User: The patch I want an antibody to hold on HPr, the phosphocarrier protein of bacterial sugar uptake, is chemically mixed. M25, A27 and A80 are greasy, K24 and H28 sit close by, and E68, E71, E72 and D76 make much of the rest acidic. A binder has to bury the greasy part without leaving charges unanswered. Here are the sequences, numbered sequentially along each chain.
Target, HPr from Eubacteriales: MVKQEIVVNNQSGLHARPANEFVKMAAHYPCKVTLAKGSKNYNGKSIVSVLSACVKCGSSIEIVCDGEQEEEALRDLVQAVKSGLGE
Starting antibody, VH then VL: VH: QVQLQQSGAELVKPGASVKLSCTPSGFTSSNPNIQWVKQRPEQGLEWIGRILISVSFAKYDPKFQGKATITADTSSNTAYLQLSSLTSEDTAVYYCASIKYINKGGPTIVYWGQGTTVTVSS VL: DIEMTQSPSSLGVSVGEKVTMSCKSSQNLLVSSTQKNLLAWYQQKPGQSPKLLIYWASTRESGVPDRFTGTGSGTDFTLTISSVKAEDLAVYYCQQYYLSPLTFGAGTKLELK

This is the structural model for those sequences.
Amino acid sequence: MVKQEIVVNNQSGLHARPANEFVKMAAHYPCKVTLAKGSKNYNGKSIVSVLSACVKCGSSIEIVCDGEQEEEALRDLVQAVKSGLGE
Amino acid sequence: QVQLQQSGAELVKPGASVKLSCTPSGFTSSNPNIQWVKQRPEQGLEWIGRILISVSFAKYDPKFQGKATITADTSSNTAYLQLSSLTSEDTAVYYCASIKYINKGGPTIVYWGQGTTVTVSS
Amino acid sequence: DIEMTQSPSSLGVSVGEKVTMSCKSSQNLLVSSTQKNLLAWYQQKPGQSPKLLIYWASTRESGVPDRFTGTGSGTDFTLTISSVKAEDLAVYYCQQYYLSPLTFGAGTKLELK
Repeated sequence: MVKQEIVVNNQSGLHARPANEFVKMAAHYPCKVTLAKGSKNYNGKSIVSVLSACVKCGSSIEIVCDGEQEEEALRDLVQAVKSGLGE
Repeated sequence: QVQLQQSGAELVKPGASVKLSCTPSGFTSSNPNIQWVKQRPEQGLEWIGRILISVSFAKYDPKFQGKATITADTSSNTAYLQLSSLTSEDTAVYYCASIKYINKGGPTIVYWGQGTTVTVSS
Repeated sequence: DIEMTQSPSSLGVSVGEKVTMSCKSSQNLLVSSTQKNLLAWYQQKPGQSPKLLIYWASTRESGVPDRFTGTGSGTDFTLTISSVKAEDLAVYYCQQYYLSPLTFGAGTKLELK
């Protein structure tokens, strides 16, 4: 299991198109992808779960990857969030 | 039946650029992960990079940064490899390859295209 | 980058012989949470595209004869062909898929005597 805390800085946060981009990207990896926000965990491969996390611009989240290719997945997902998820 | 159809052979001059294509067919998934691999004559396999077509997210081996540009057309699930500033060292067969989840296991290269021969000569 | 070192570079063998070839990685390829080694073996026959033989270091891909056996863990891996057939003339590559950039060994060429 590997994890990294990150601040989401794109204008929409993880809503609409950026949320869909995150979920589509996470689906490429065999490991479990979890978003942690506050005391709750969200399935990073479920658009409904990601949207329910209500991650706004400026929010701090933790991306958790557990399983096969966990390090590759974490590096790629962190880079995608830092790059603004297409915003 | 899964296939990766690659574009035809290229004969090009030094300094030129070339753009190769790879079109998957027969996939049950709409999320192909396309790898590009170089093989010089009688040499080994070199990974150039890959693209996650659904999100147009490409990664490269650092030694191909500036040489290779990997792009995709998401509507046709076609991946492209552009090679710039060609030299004799770019003479090789270029394969595209696709990853498949094996029993929910890790992505490994399972499907290979037929290869595209690029010959750089004056 | 994870370096993959294969040995020997070539082997001369007779039909029916047992063959082993070695692959070493510069980093551990074992994912502790799954106990899977992210190592693959490929066969490339002259004039053909590579073909996947083994993944997870020891699991045969569908349709691969059981004379091909992958063993090892962590950084040291072995491909064994228990009784070589003429159709096994090829170059064999190991490849790690633990992290990008994905890297291949230089190959072991299997030749008949």

Model: In the starting model, VH covers the K24, M25 and H28 helix, with L52, V55 and F57 on the greasy part and R50 and K59 in salt bridges with E72 and D76. VL covers G67, E68, E71 and E72. Both the structures and the shifts in affinity discussed here are a computer model's forecasts, not laboratory observations.

User: First candidate: Y to N at position 97 and L to K at position 99, both in the third CDR loop of VL. What happens?

Model: Predicted affinity decreases sharply, so the starting design remains the best design so far. L99 had rested against target E71, E72 and R75, while Y97 only grazed E68 and Q69. With both substitutions the model no longer places the interface with confidence. Losing leucine's greasy surface may matter, but the pair can't be separated.

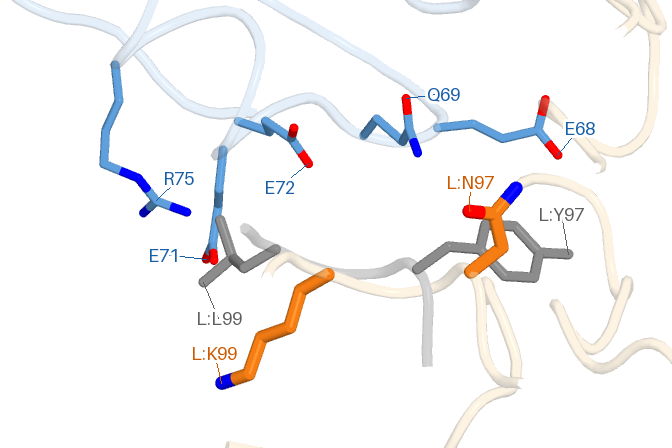
Y97N and L99K in VL, with the old side chains gray, the new ones orange and target residues E68, Q69, E71, E72 and R75 blue. Throughout, dashed lines are the polar contacts of just the one model drawn; the discussion ignores those that don't recur across predictions.

User: Next, G to I at position 105 in the third CDR loop of VH, together with L to W at position 99 of VL?

Model: This candidate is predicted to be deleterious, though less severely, and is not kept. W99 loses leucine's hold on E71 and E72 and only brushes R75. I105 finds no lasting partner, where G105 had at least skimmed P30 and E68. The whole binding pose shifts, perhaps because the added bulk is hard to fit, and either substitution could be responsible.

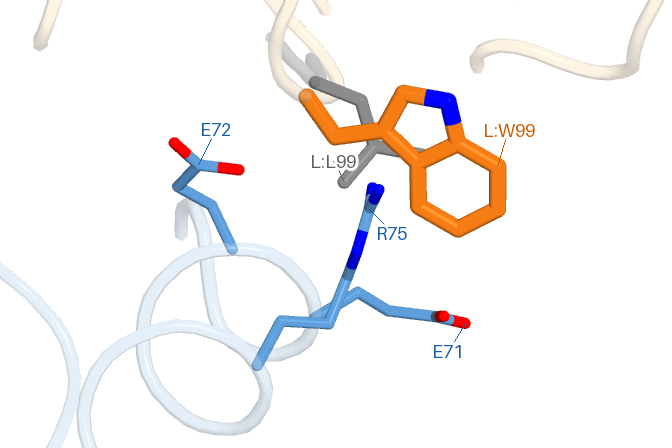
L99W in VL, with target residues E71, E72 and R75.

User: What about S to F at position 54 in the second CDR loop of VH, with Y to T at position 97 of VL?

Model: Predicted affinity is much lower, and the starting design still leads. S54 had hydrogen-bonded to K24 through its backbone and also to H28. Phenylalanine's side chain can't hydrogen-bond, a likely handicap beside these polar neighbours. No reliable interface is predicted, however, and Y97T changed at the same time.

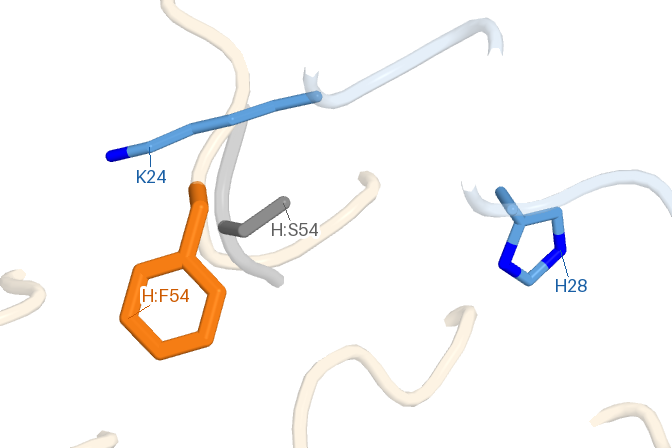
S54F in VH, with target residues K24 and H28.

User: Now a single substitution: L to E at position 52, also in the second CDR loop of VH.

Model: It is predicted to be strongly deleterious, and L52 stays. That leucine lies against M25 and H28 of the target. Glutamate puts a negative charge where a greasy side chain had been buried, which probably explains why the model loses confidence in the interface. Here the effect belongs to one substitution alone.

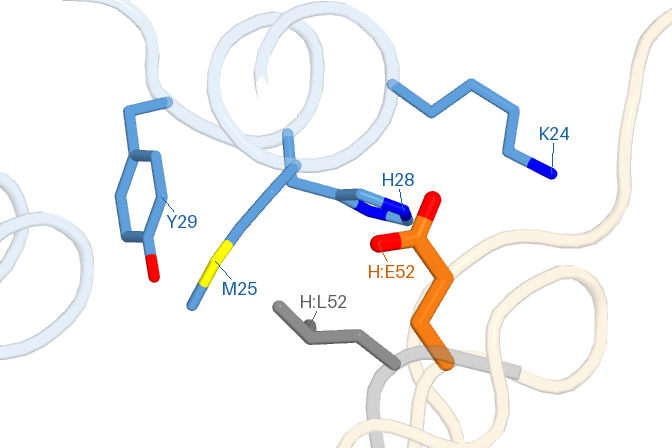
L52E in VH, laid onto the earlier design's pose, with target residues K24, M25, H28 and Y29.

User: In VL, try V to L at position 31, in the first CDR loop, and Y to F at position 98, in the third.

Model: Predicted affinity decreases, and neither change is carried forward. L31 gains firmer contact with G67 and E68, but F98 loses the hold that Y98 had on E71. Nearby, T34 comes away from G67, and L99 from E72 and R75. The local gain at position 31 seems not to repay those losses.

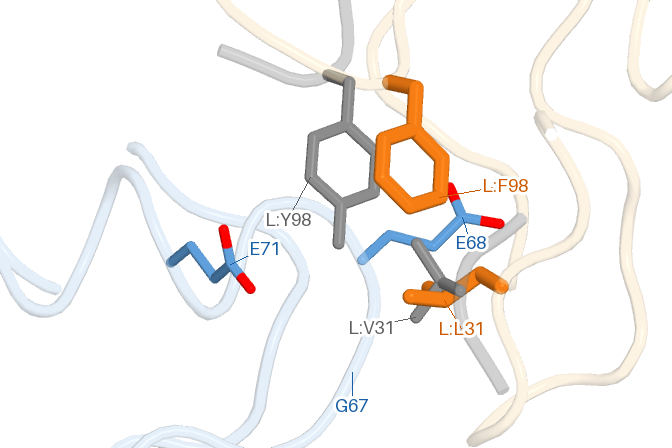
V31L and Y98F in VL, with target residues G67, E68 and E71.

User: And V to S at position 31 with Y to L at position 97, both in VL?

Model: Predicted affinity is far lower, leaving the best design so far untouched. V31 and Y97 each make only light contact, the first with G67 and E68, the second with E68 and Q69. Such modest contacts don't explain so large a drop. The model simply offers no trustworthy interface for this pair.

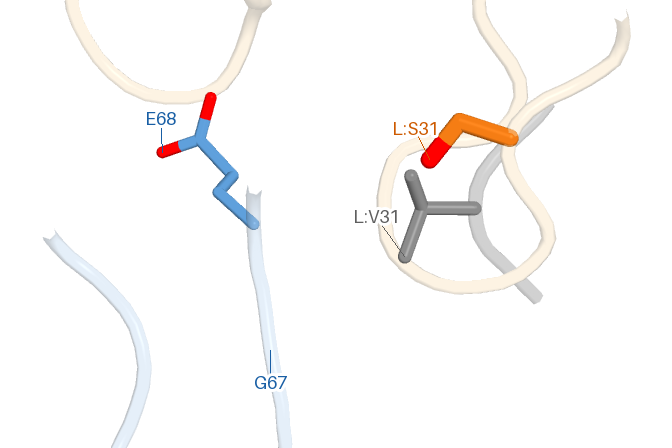
V31S in VL, with target residues G67 and E68.

User: Suppose VL carries L to F at position 38, in its first CDR loop, and Y to R at position 97.

Model: The pair is predicted to be deleterious, and it is dropped. On paper it looks good: F38 spreads over G67 as well as E68, and R97 forms a salt bridge with E68. Yet W56 of VL loses its hydrogen bond to E68, T34 leaves G67, and the backbone of VH S54 lets go of K24. The new charge pair may come at its neighbours' expense.

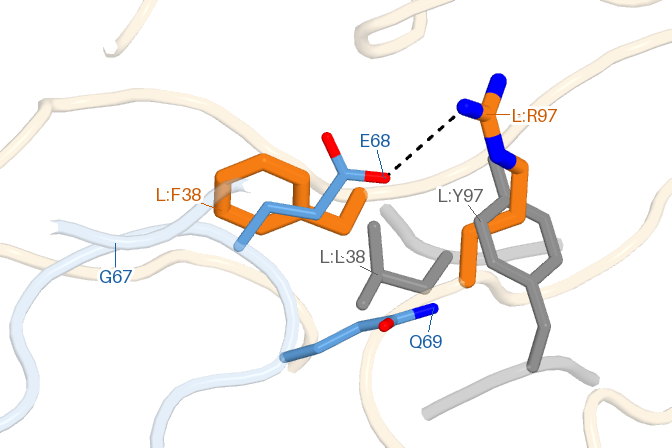
L38F and R97 from Y97R in VL, with target residues G67, E68 and Q69.

User: S to K at position 100, in the third CDR loop of VL, would put a positive charge beside E72. How does it fare?

Model: Predicted affinity drops steeply, and S100 is retained. K100 does make the salt bridge with E72, but the serine's hydrogen bonds to E72, one from its backbone, are gone. VH K59 also loses its own salt bridge with E72, and L99 slips off E71. The longer, charged side chain probably disturbs an acidic residue that already had partners.

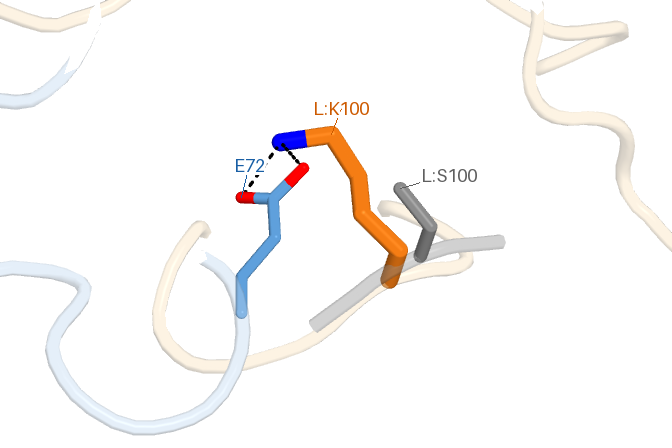
S100K in VL, with target residue E72.

User: Two VH substitutions now: S to D at position 54 and P to I at position 107, in the third CDR loop.

Model: Predicted affinity increases, and both are carried forward. D54 keeps the hydrogen bonds to K24 and H28 and adds side-chain contact with H28; its negative charge probably suits nearby K24. I107 trades P107's contact with P30 and Q69 for a backbone hydrogen bond to Q69. Elsewhere Y101 gains a hydrogen bond to H28, while N31 loses its grip there. The credit is shared.

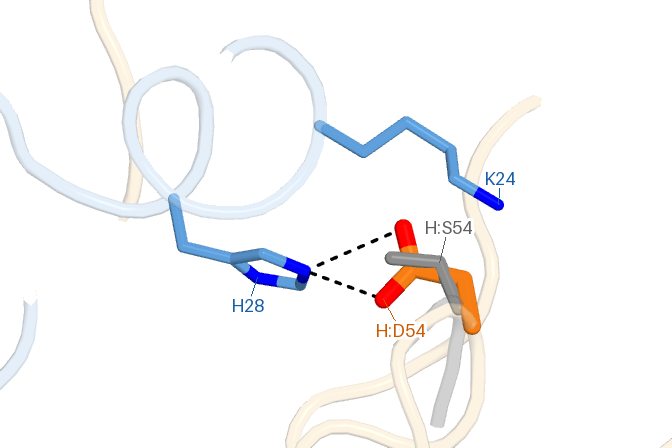
S54D in VH, with target residues K24 and H28.

User: On that new background, V to L at position 55 of VH and S to Y at position 100 of VL?

Model: This candidate is predicted to be much weaker, so the D54 and I107 design stays in front. V55 had nestled against K24 and M25, and S100 had hydrogen-bonded to E72. Both replacements are larger, and crowding is a plausible cause, but the model gives no dependable interface and can't say which one does the harm.

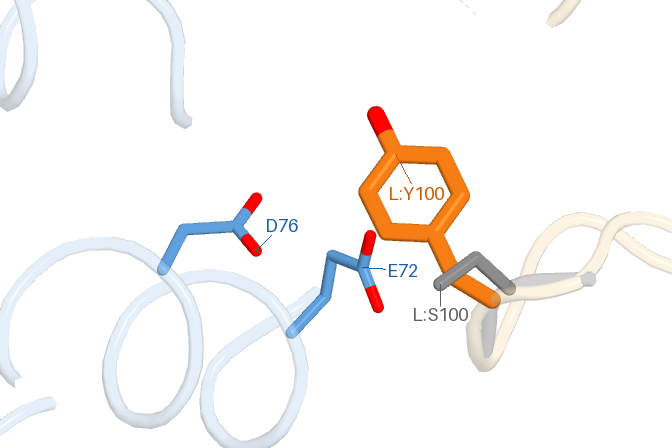
S100Y in VL, laid onto the earlier design's pose, with target residues E72 and D76.

User: Then V to R at position 55 of VH, by itself.

Model: It is predicted to be highly deleterious, and V55 remains. The valine sits on M25 and beside K24. Arginine is longer and brings a positive charge next to that lysine, so repulsion and poor fit are likely reasons. Again the predicted interface can't be trusted in detail.

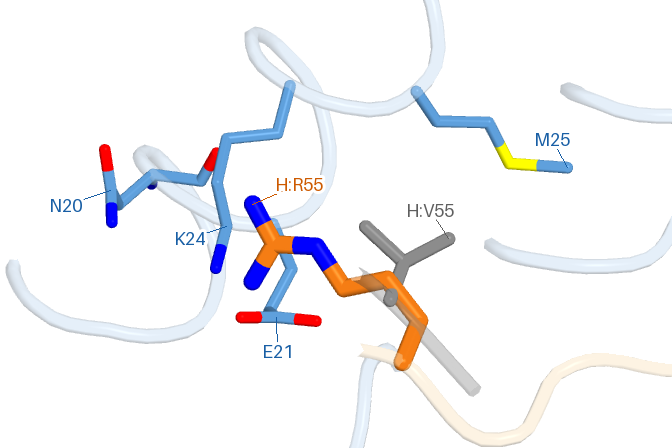
V55R in VH, laid onto the earlier design's pose, with target residues N20, E21, K24 and M25.

User: And S to A at position 100 of VL, also alone?

Model: This one is predicted to be neutral, so the best design so far is left unchanged. Alanine loses the side-chain hydrogen bond to E72 but keeps the one from the backbone. That suggests the serine's hydroxyl contributes little here.

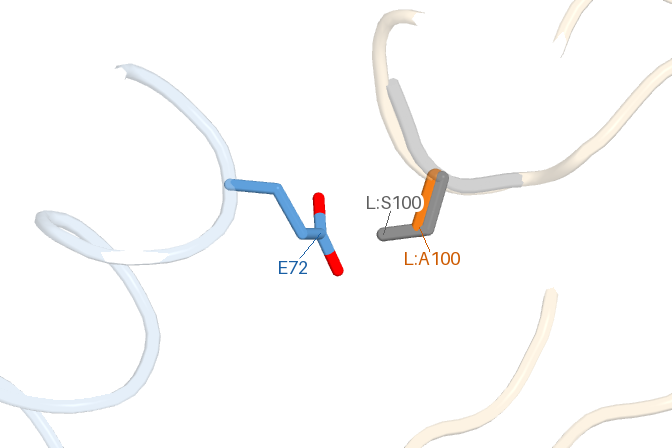
S100A in VL, with target residue E72.

User: What if D goes back to S at position 54 of VH, while T becomes L at position 34, in the first CDR loop of VL?

Model: Predicted affinity falls heavily, and D54 and T34 both stay. S54 keeps a hydrogen bond to H28 but not the backbone one to K24. L34 reaches E68 as well as G67, yet the pose shifts, and VH Y101 and K104 lose their hydrogen bonds to H28 and K45. Losing the aspartate's charge beside K24 may contribute, though T34L clouds the reading.

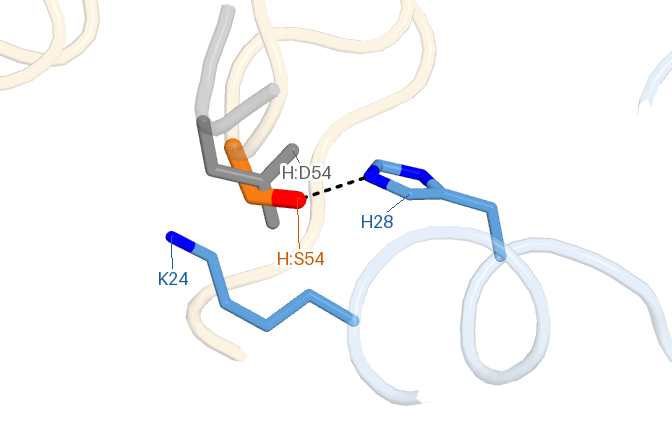
D54S in VH, with target residues K24 and H28.

User: Back to VH: N to R at position 31, in the first CDR loop, and A to P at position 58, in the second.

Model: The pair is predicted to be beneficial, and both join the best design so far. N31 had merely grazed H28, whereas R31 lies against A27, its longer side chain probably giving it more reach. Position 58 has no lasting target contact either way. I107 gains contact with P30 and a backbone hydrogen bond to E68, while R50 loses its salt bridge with E72. The contacts favor R31 as the main contributor, but don't prove it.

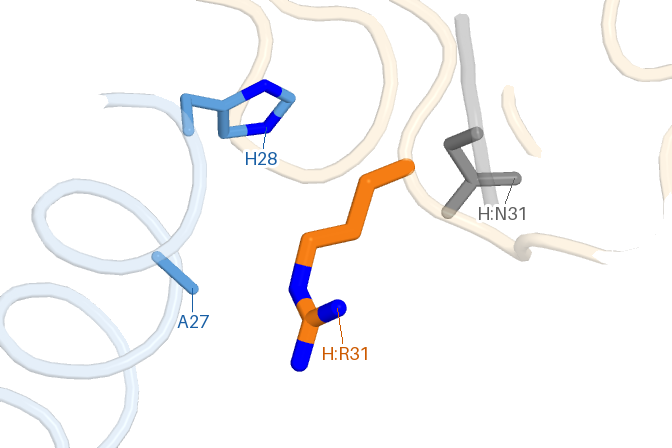
N31R in VH, with target residues A27 and H28.

User: S to D at position 100 of VL?

Model: Predicted affinity is far lower, and serine stays. D100 keeps the backbone hydrogen bond to E72 but sets one negative charge against another, so repulsion is the likely reason. In VH, Y101 and I107 also lose contacts with H28, P30 and E68.

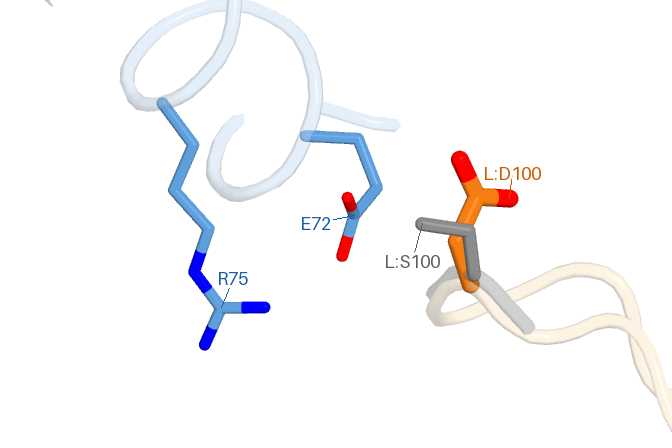
S100D in VL, with target residues E72 and R75.

User: P to I at position 32, in the first CDR loop of VH?

Model: Predicted affinity increases, and I32 is carried forward. The residue itself makes only glancing contact with H28 before and after. Around it, R31 now also covers H28 and F57 reaches Q79 and A80, while D54 and I107 each give up a contact. The gain belongs to this substitution, but its direct contacts don't explain it; an indirect effect is possible.

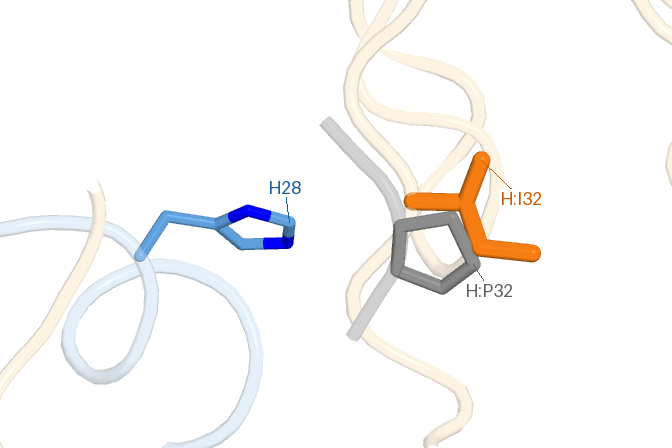
P32I in VH, with target residue H28.

User: Now V to F at position 55 and G to Y at position 105, both in VH.

Model: The prediction is strongly deleterious, and neither is kept. F55 touches more of the target than V55 did, reaching E21 and H28 as well as K24 and M25. But L52 comes off M25, D54's backbone loses K24, and F57 leaves Q79. The larger ring may displace its neighbours, while Y105 adds only passing contact with P30 and E68.

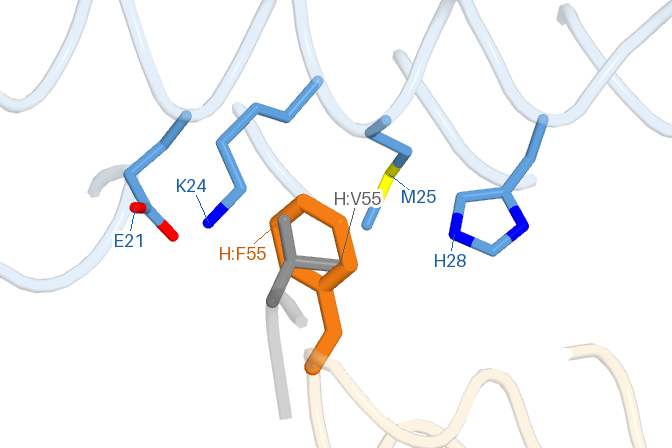
V55F in VH, with target residues E21, K24, M25 and H28.

User: And F to N at position 57 of VH, with S to F at position 33, in the first CDR loop of VL?

Model: Predicted affinity decreases markedly, and the best design so far stands. F57 covers M25, D76, Q79 and A80; asparagine is smaller and polar, so losing that greasy cover is a likely cause. S33 only skims D66 and G67. The model finds no convincing interface, and the two effects remain unseparated.

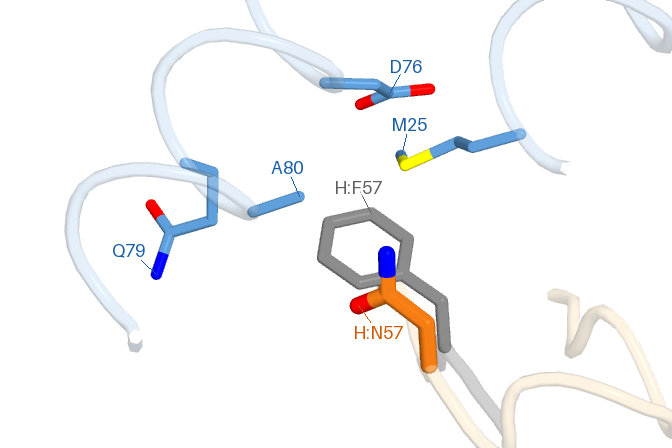
F57N in VH, laid onto the earlier design's pose, with target residues M25, D76, Q79 and A80.

User: So which design comes out best overall?

Model: The one carrying N31R, P32I, S54D, A58P and P107I, all in VH, with VL unchanged. Its predicted affinity is much higher than the starting design's.
Final design, VH then VL: VH: QVQLQQSGAELVKPGASVKLSCTPSGFTSSRINIQWVKQRPEQGLEWIGRILIDVSFPKYDPKFQGKATITADTSSNTAYLQLSSLTSEDTAVYYCASIKYINKGGITIVYWGQGTTVTVSS VL: DIEMTQSPSSLGVSVGEKVTMSCKSSQNLLVSSTQKNLLAWYQQKPGQSPKLLIYWASTRESGVPDRFTGTGSGTDFTLTISSVKAEDLAVYYCQQYYLSPLTFGAGTKLELK

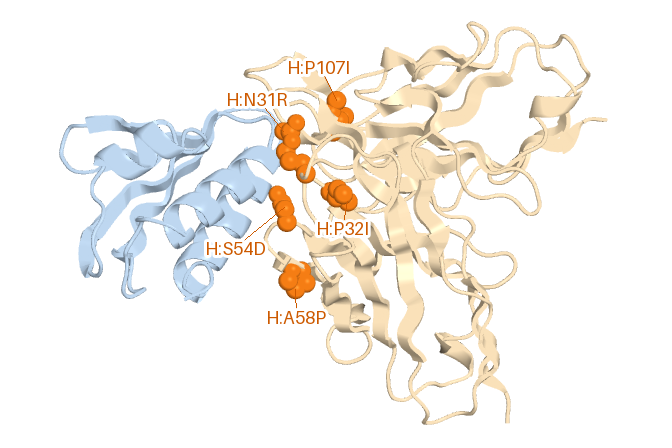
The whole final complex, with the target pale blue, the binder pale orange and the side chains that differ from the start shown as orange spheres.

User: What does this target want from a binder, then?

Model: The predictions favor a greasy VH center over M25 and H28. L52 should stay greasy, as the glutamate result shows on its own. V55 should stay compact: arginine alone is costly, and leucine and phenylalanine both fail in pairs. F57 appears to need its broad aromatic surface, though its only test was paired.

Around that center, charge should complement the target. D54 suits the K24 and H28 corner, and R31 extends cover over A27 and H28, although each arrived with a partner substitution. R50 and K59 answer D76 and E72 and were never varied, so their value is inferred from contacts alone. I32 helps for reasons the contacts leave open.

On VL, position 100 favors a small, uncharged residue beside E72: serine and alanine are equivalent, while lysine and aspartate are each harmful. L99 seems to suit E71, E72 and R75 better than lysine or tryptophan. Changes at V31, T34, L38, Y97 and Y98 all came in losing pairs, so leaving them alone is the cautious choice, not a proven rule.

What to avoid is charge in the greasy center, bulk at V55, and a new salt bridge that costs existing contacts. K100 and R97 both gained one, and both candidates were still predicted to bind less tightly.